This site on nitrilotriacetate monooxygenase component B posed a problem of mixed chemistry: tryptophans and a leucine lay among aspartates and glutamines, so a binder had to cover greasy side chains without stranding polar ones. Every structure and binding effect described here was a computational prediction, not a measurement.

Target sequence: MSAKRYYYEPADGHGLPHDPLNAIVGPRPIGWIASYDSHGNRNLAPYSFFNCFNYRPPIIGFASSGWKDSVQNILDTKEFVWNLATRELAEQMNETSASIPHGDDEFTRAGLTAVPGQKVKASRVAESPVNFECRLSQCIQLTSADGIAIDSWLVLGEVVAVHIDEALLIDGIYQTALAKPVLRAGGPSAYYTIDETQRFDLIRPDAR

Starting minibinder, 78 residues: GPLDIDVTTPEGIEAFIAALQNIAKAGGLSDEKRIEIFQYLGRQKKELERRLDEGASAEELRELQIATFERFAEMMAQ

Predicted starting complex, target first:
């Protein structure tokens, strides 16, 4: 059966109570990024525009709306750590999204423990069951289709060390749903996680 | 201009850096040059904020403001 379609062109506005873009392109994994400045001050912030972009070598990336401390720090130090945000850490992760006027860093404010990396100086979130230590690969300013610069900065990093809580490995196989990753959805506040009951498998077809 | 902005408050420092960022956005620069300038401006924002927090005088902050603008102008001209 055919259904009615809602049509809009973004240049004209969506015409809805809320922009549906982030609800449609989602739910997205969280880039929970730890970095440090040239004086050693730590930073930890979540980014909802985050994913993996290459397998060999492993490249992950996040986009920042505006030139924020994470972008500045990573350009200056050439390194960062990605931390898996889990359902158990979701409230603490959310605390790290707030601006810090002065005093303690985001780790202290959120009650999180900073642990040194093996390959990079940026701290890992000890409570996170997965950390990727990364070296900066590229920083790209996004442009419109007509080449107009946008205040959005894509930061790509090569993963150079991986930490996995062994409880997430069953027979050596990483258990995606067991980690209870949080995923950003639409609106001002919506997140999801996943569980094993939602899993299904597709076997890639052979060409011949 | 940007040198008329009072940098003896955190709000003033923010306004000064934002004014230079807006000039850089309008300047028709390559992506690489724009990143270089934003990285420099971010470092200078942190330095102005640090000196303000440490009790630097208005004259000291003004000197850094002028040096920042002059280096920015050099970078824009390259």
């Amino acid at each position: 059966m055919s259904a009615k379609r809602y049509y809009y062109e973004p240049a004209d506005g969506h015409g809805l109570p809320h922009d549906p873009l982030n609800a449609i392109v989602g739910p997205r994994p969280i880039g929970w990024i730890a970095s440090y400045d040239s004086h050693g001050n730590r930073n930890l912030a979540p980014y909802s525009f985050f994913n993996c972009f290459n397998y060999r070598p492993p490249i992950i990336g996040f986009a920042s709306s505006g030139w924020k401390d994470s972008v500045q720090n990573i350009l200056d130090t050439k390194e960062f750590v990605w931390n898996l945000a889990t359902r158990e850490l979701a409230e603490q992760m959310n605390e790290t999204s707030a601006s810090i006027p002065h005093g303690d860093d985001e780790f202290t404010r959120a009650g999180l423990t900073a642990v040194p990396g093996q390959k990079v100086k940026a701290s890992r979130v000890a409570e996170s069951p997965v950390n990727f230590e990364c070296r900066l690969s590229q920083c790209i300013q996004l442009t419109s289709a007509d080449g107009i610069a946008i205040d959005s900065w894509l930061v790509l990093g090569e993963v150079v060390a991986v930490h996995i809580d062994e409880a997430l490995l069953i027979d050596g196989i990483y258990q995606t749903a067991l980690a209870k990753p949080v995923l950003r959805a639409g609106g001002p506040s919506a997140y999801y996680t996943i569980d094993e009951t939602q899993r299904f498998d597709l076997i890639r077809p052979d060409a011949r | 201009g940007p040198l008329d902005i009072d940098v003896t408050t955190p709000e003033g420092i923010e306004a000064f850096i934002a004014a230079l960022q807006n000039i850089a956005k309008a300047g028709g620069l390559s992506d690489e040059k724009r990143i270089e300038i934003f990285q420099y401006l971010g470092r200078q924002k942190k330095e102005l904020e640090r000196r303000l927090d440490e009790g630097a005088s208005a004259e000291e902050l003004r000197e850094l403001q002028i040096a920042t603008f002059e280096r920015f102008a050099e970078m824009m001209a390259q």

Each round made replacements in the running best binder, initially this sequence. Binder positions 18 and 25 lay in helix 1, and positions 31 to 46 in helix 2.

Round 1 combined p.Lys25Ala and p.Ile35Arg. Lys25 had grazed target Asp151, and Ile35 had rested against target Cys139 and Trp153. Predicted affinity fell sharply, and no reliable bound arrangement emerged. Burying a charge in a nonpolar patch was a plausible cause, though neither replacement was tested alone.

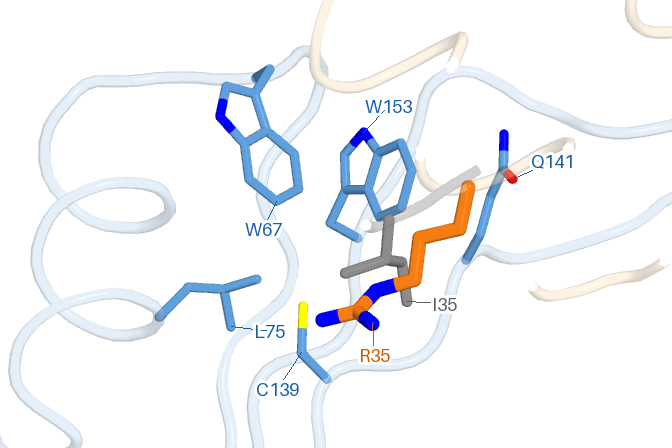
The p.Ile35Arg replacement, old side chain gray and new orange, with target Trp67, Leu75, Cys139, Gln141 and Trp153 in blue. The close-ups each come from a single predicted structure, whose polar contacts are dashed; a bond that most other predictions lack is treated as absent in the text.

Round 2 paired p.Gln39Phe with p.Gly42Tyr. Gln39 had hydrogen-bonded to target Gln72, Leu75 and Asp76, while Gly42 had brushed Gln72. The pair was predicted to disfavor binding strongly. The binder could not be placed with confidence, perhaps because two added rings crowded the interface.

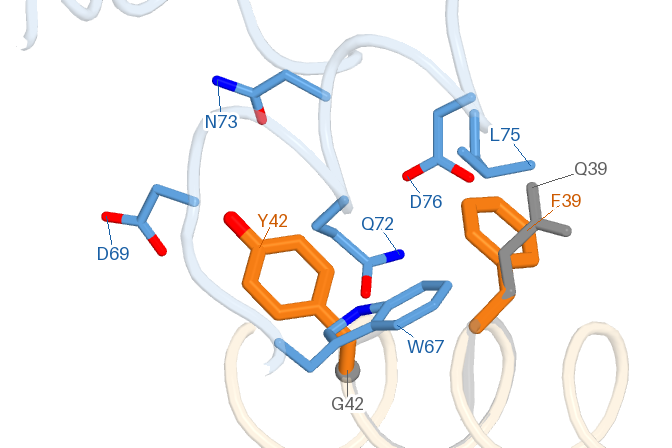
The p.Gln39Phe and p.Gly42Tyr replacements, overlaid on the earlier pose, with target Trp67, Asp69, Gln72, Asn73, Leu75 and Asp76.

Round 3 changed the same hydrogen-bonding glutamine alone, with p.Gln39Arg. Against the running best, the variant tied on predicted affinity. Arg39 lay against target Trp67 and Leu75 and formed a salt bridge with Asp76, a gain possibly offset by repulsion from target Lys78.

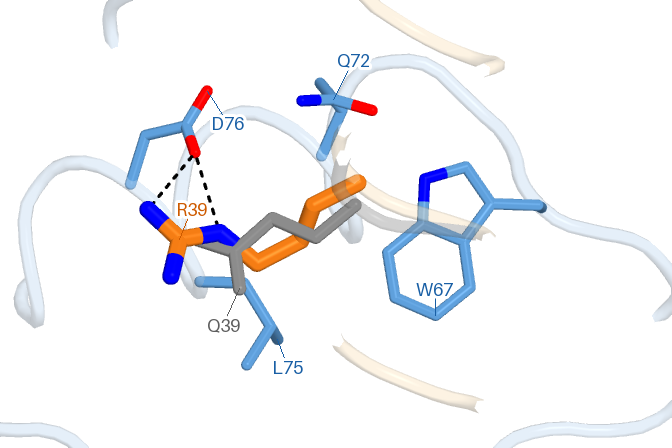
The p.Gln39Arg replacement with target Trp67, Gln72, Leu75 and Asp76.

Round 4 tried p.Gln39Leu and p.Gly42Leu, again replacing the two residues beside target Gln72. Versus the running best, the variant was expected to bind far worse. No dependable complex was obtained; the loss of glutamine's side-chain hydrogen bonds may have contributed.

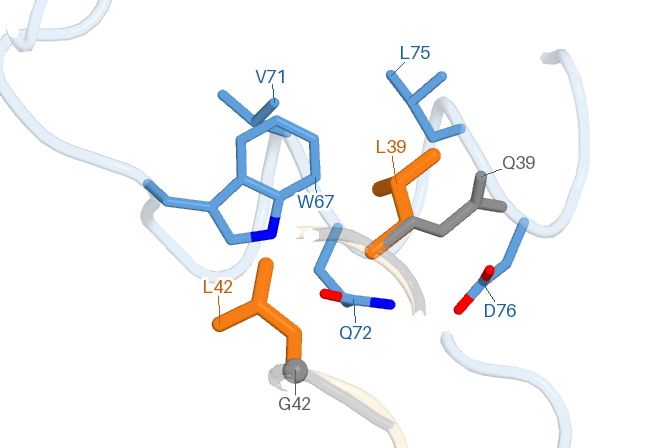
The p.Gln39Leu and p.Gly42Leu replacements, overlaid on the earlier pose, with target Trp67, Val71, Gln72, Leu75 and Asp76.

Round 5 joined p.Gly42Ser, beside target Gln72, to p.Arg43Pro, where arginine had formed a salt bridge with target Asp76. Computed affinity was reduced, and the binding geometry was uncertain. Proline could not keep that bridge and probably distorted the helix.

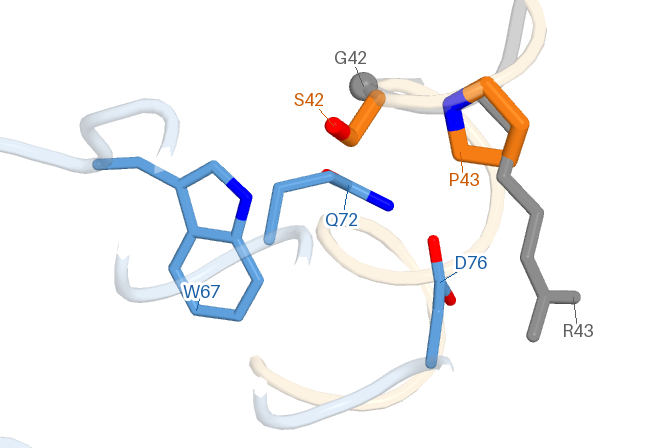
The p.Arg43Pro and p.Gly42Ser replacements, overlaid on the earlier pose, with target Trp67, Gln72 and Asp76.

Round 6 introduced p.Arg43Tyr and p.Lys46Ser. Arg43 had paired with target Asp76, and Lys46 had skimmed target Asp37, Asp69, Gln72 and Asn73. Together they heavily disfavored modelled binding, leaving no trustworthy placement. Removing two positive charges opposite an acidic surface was the likely cost.

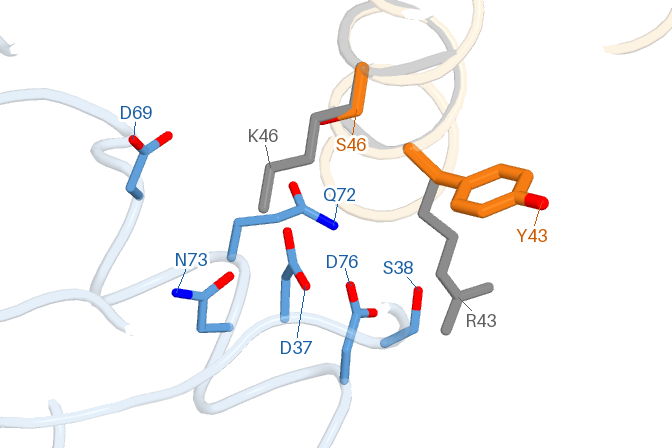
The p.Arg43Tyr and p.Lys46Ser replacements, overlaid on the earlier pose, with target Asp37, Ser38, Asp69, Gln72, Asn73 and Asp76.

Round 7 made p.Ala18Lys and p.Asp31Ser, where neither old residue had touched the target consistently. The variant won on predicted affinity and became the running best. Lys18 just reached target Asp151, and Ser31 target Gln141. Such light contacts explained little, but a more positive binder may have suited this acidic site.

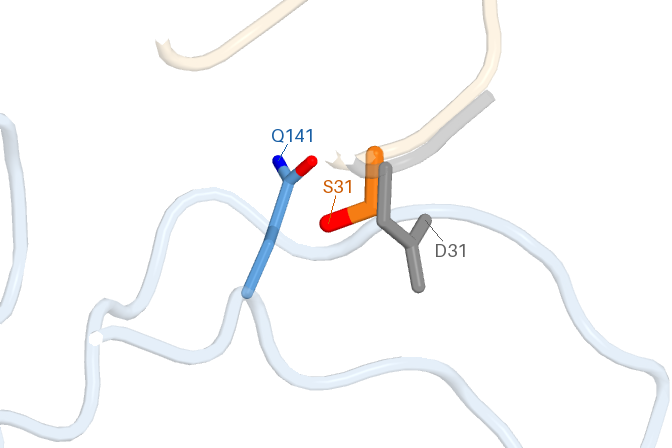
The p.Asp31Ser replacement with target Gln141.

Round 8 revisited those light contacts with p.Lys18Met and p.Ser31Gly. The variant was predicted to bind far worse than the running best and had no well-defined position on the target. Lost charge attraction, a helix loosened by glycine, or both could have been responsible.

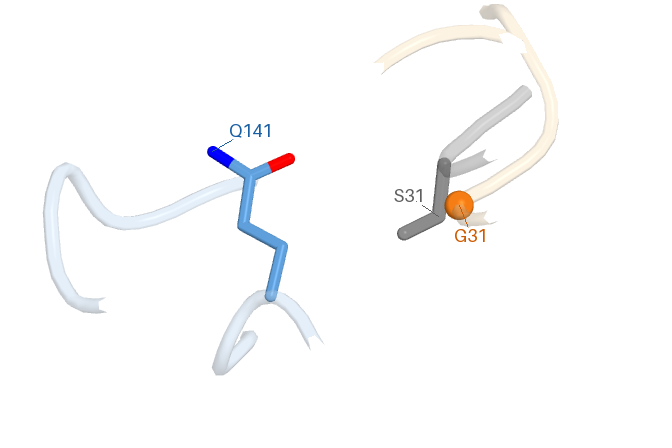
The p.Ser31Gly replacement with target Gln141.

Round 9 combined p.Lys25Asn and p.Lys46Tyr. In the running best, Lys25 had formed a salt bridge with target Asp151, while Lys46 had bridged to target Asp37 and hydrogen-bonded to Asn73. Predicted affinity dropped steeply. No reliable complex remained, plausibly because neither new side chain could pair by charge.

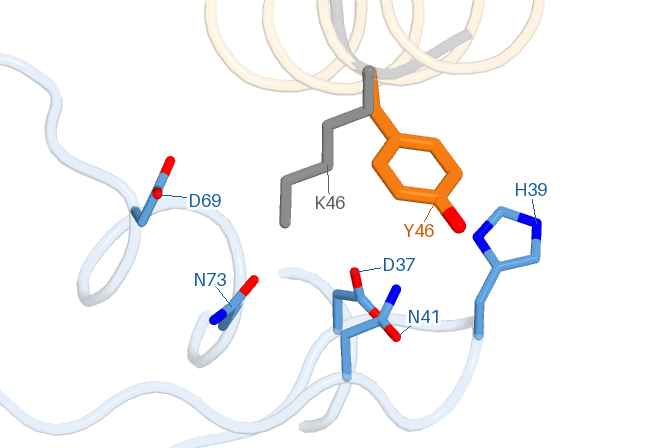
The p.Lys46Tyr replacement, overlaid on the earlier pose, with target Asp37, His39, Asn41, Asp69 and Asn73.

Round 10 applied p.Lys25Leu alone to the lysine paired with target Asp151. It strongly favored computed binding and was carried forward. Leu25 still leaned on Asp151, and binder Arg34 gained packing against target Gln141. The salt bridge was evidently dispensable; leucine may have been cheaper to bury while supporting the helix.

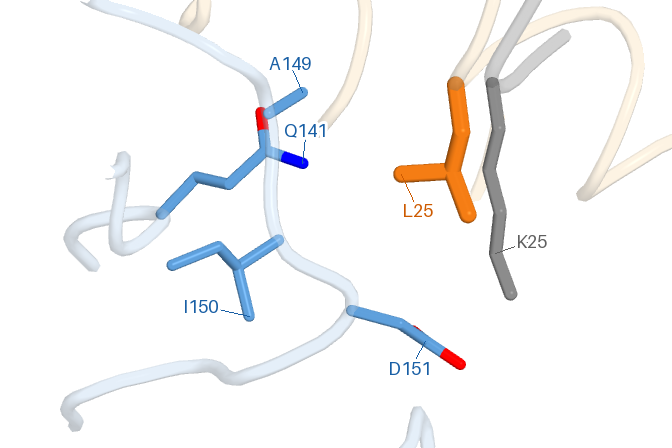
The p.Lys25Leu replacement with target Gln141, Ala149, Ile150 and Asp151.

Round 11 paired p.Arg34Asn with p.Gly42His. Arg34 had contacted target Gln141 and Ala149, and Gly42 had scarcely reached target Gln72. The variant won on predicted affinity, becoming the running best. Asn34 kept the hydrogen bond to Gln141, while His42 nestled among target Trp67, Lys68, Asp69 and Gln72, hydrogen-bonding to Asp69. Binder Ile35 and Gln39 now reached Trp67 and binder Lys46 bridged to Asp69, although Gln39 lost its hydrogen bonds to target Leu75 and Asp76. Filling the space beside glycine probably helped, but the two replacements were not separated.

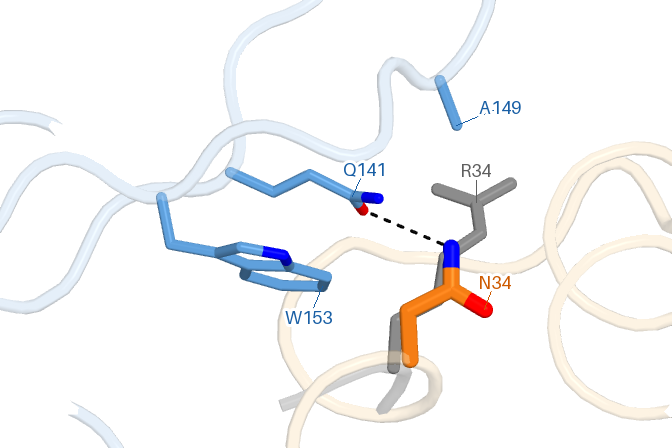
The p.Arg34Asn replacement with target Gln141, Ala149 and Trp153.

Round 12 tried p.Leu25Ile and p.His42Trp. Leu25 had rested on target Ala149 and Asp151, and His42 had sat between target Trp67, Lys68, Asp69 and Gln72. The variant was expected to bind about equally well and was not kept. Ile25 retained both partners and Trp42 still hydrogen-bonded to Asp69, suggesting that both could fill the old roles.

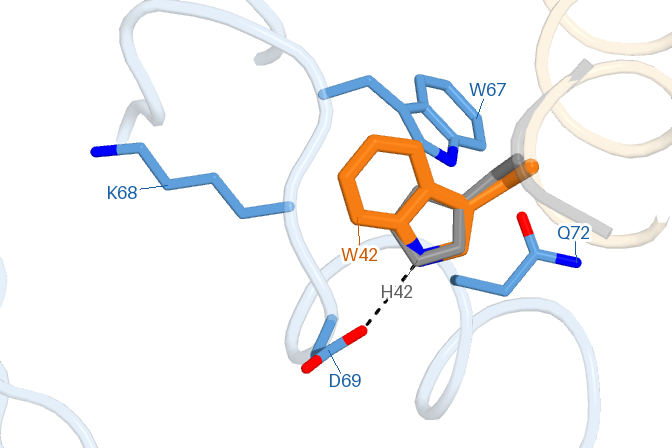
The p.His42Trp replacement with target Trp67, Lys68, Asp69 and Gln72.

Round 13 made only p.His42Ile, at the histidine bonded to target Asp69. Modelled affinity was greatly reduced. Ile42 touched target Trp67 and Gln72 but neither Lys68 nor Asp69, and binder Lys46 lost its bridge to Asp69. Nonpolar bulk apparently could not substitute for a ring that donated a hydrogen bond.

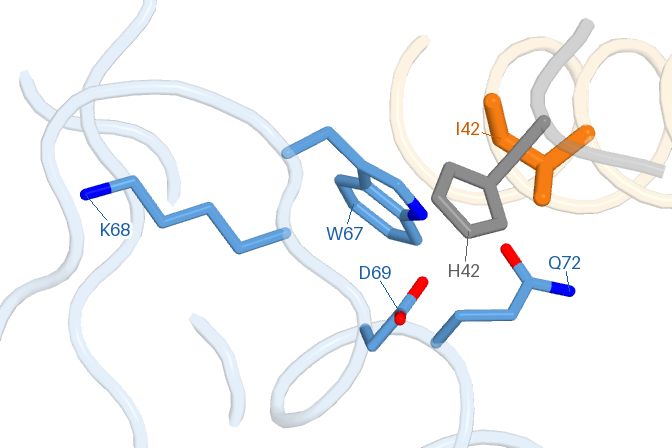
The p.His42Ile replacement with target Trp67, Lys68, Asp69 and Gln72.

Round 14 introduced p.Ser31Thr and p.Phe38Tyr. Ser31 had brushed target Gln141, and Phe38 had lain against target Trp67 and Trp153. The pair was predicted to disfavor binding. Thr31 pressed closer to Gln141 and Tyr38 kept both tryptophans, so the contacts did not explain the loss. Burying tyrosine's hydroxyl was one possible cost.

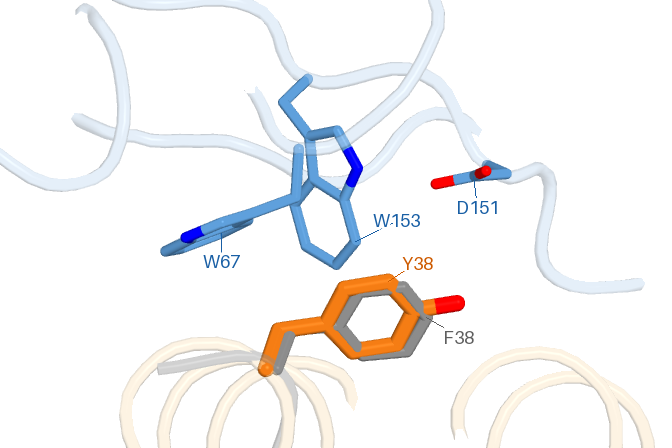
The p.Phe38Tyr replacement with target Trp67, Asp151 and Trp153.

Round 15 combined p.Gln39Val and p.His42Asn. Gln39 had covered target Trp67 and Leu75, and His42 had reached target Trp67, Lys68, Asp69 and Gln72. Against the running best, the variant lost on computed affinity. Val39 kept its partners, but Asn42 hydrogen-bonded to Gln72 instead of Asp69, perhaps being too short to span the same space.

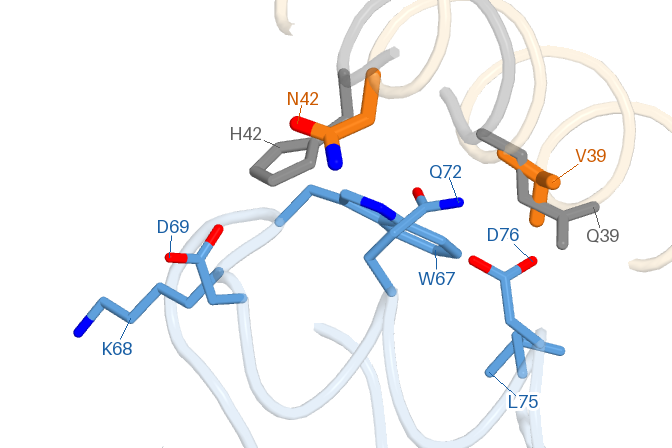
The p.Gln39Val and p.His42Asn replacements with target Trp67, Lys68, Asp69, Gln72, Leu75 and Asp76.

Round 16 tested p.Lys33Gln, at a lysine without lasting target contact. The variant was predicted to bind about as well as the running best, which stayed. Gln33 also found no steady partner, the likely reason it mattered so little.

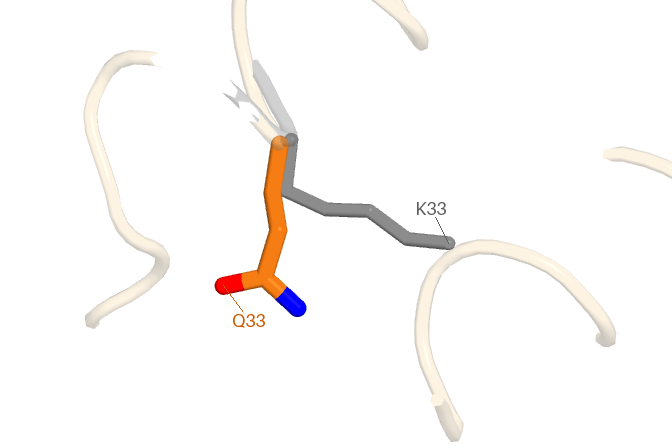
The p.Lys33Gln replacement, with no target residue near enough to draw.

Round 17 tested p.Ser31Gln, at the serine skimming target Gln141. Predicted affinity was essentially unchanged, and serine stayed. Gln31 lay against target Ile140 and Gln141 and hydrogen-bonded to the latter's backbone, but binder Ile35 lost contact with target Cys139, possibly cancelling the gain.

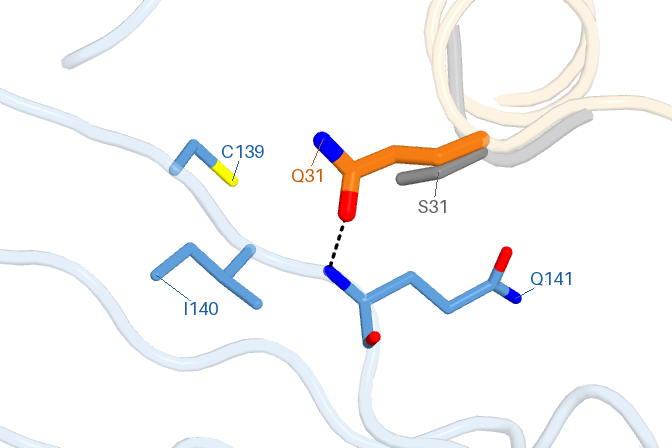
The p.Ser31Gln replacement with target Cys139, Ile140 and Gln141.

The best design overall came from round 11 and carried p.Ala18Lys, p.Lys25Leu, p.Asp31Ser, p.Arg34Asn and p.Gly42His. It was predicted to bind far better than the start, with a confidently modelled interface.

Final sequence: GPLDIDVTTPEGIEAFIKALQNIALAGGLSSEKNIEIFQYLHRQKKELERRLDEGASAEELRELQIATFERFAEMMAQ

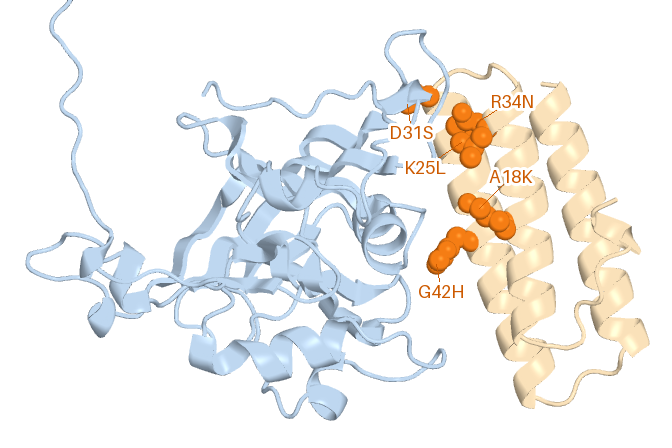
The whole final complex, target pale blue and binder pale orange, with side chains differing from the start as orange spheres.

The predictions favored a nonpolar center, with binder Ile35 and Phe38 against target Trp67 and Trp153, and binder Gln39 over target Trp67 and Leu75. At binder position 42 they favored a ring able to hydrogen-bond to target Asp69, histidine or apparently tryptophan, and at 25 an aliphatic side chain against target Ala149 and Asp151. Around these, binder Lys18, Arg43 and Lys46 paired with target Asp151, Asp76 and Asp69 respectively, and binder Asn34 hydrogen-bonded to target Gln141. Binder positions 31 and 33 tolerated glutamine.

The clearest thing to avoid in the binder was isoleucine at 42. On the weaker evidence of paired replacements, the predictions also disfavored a charge at 35, tyrosine at 38, glycine at 31, proline at 43, and removing the positive charges at 18, 43 or 46.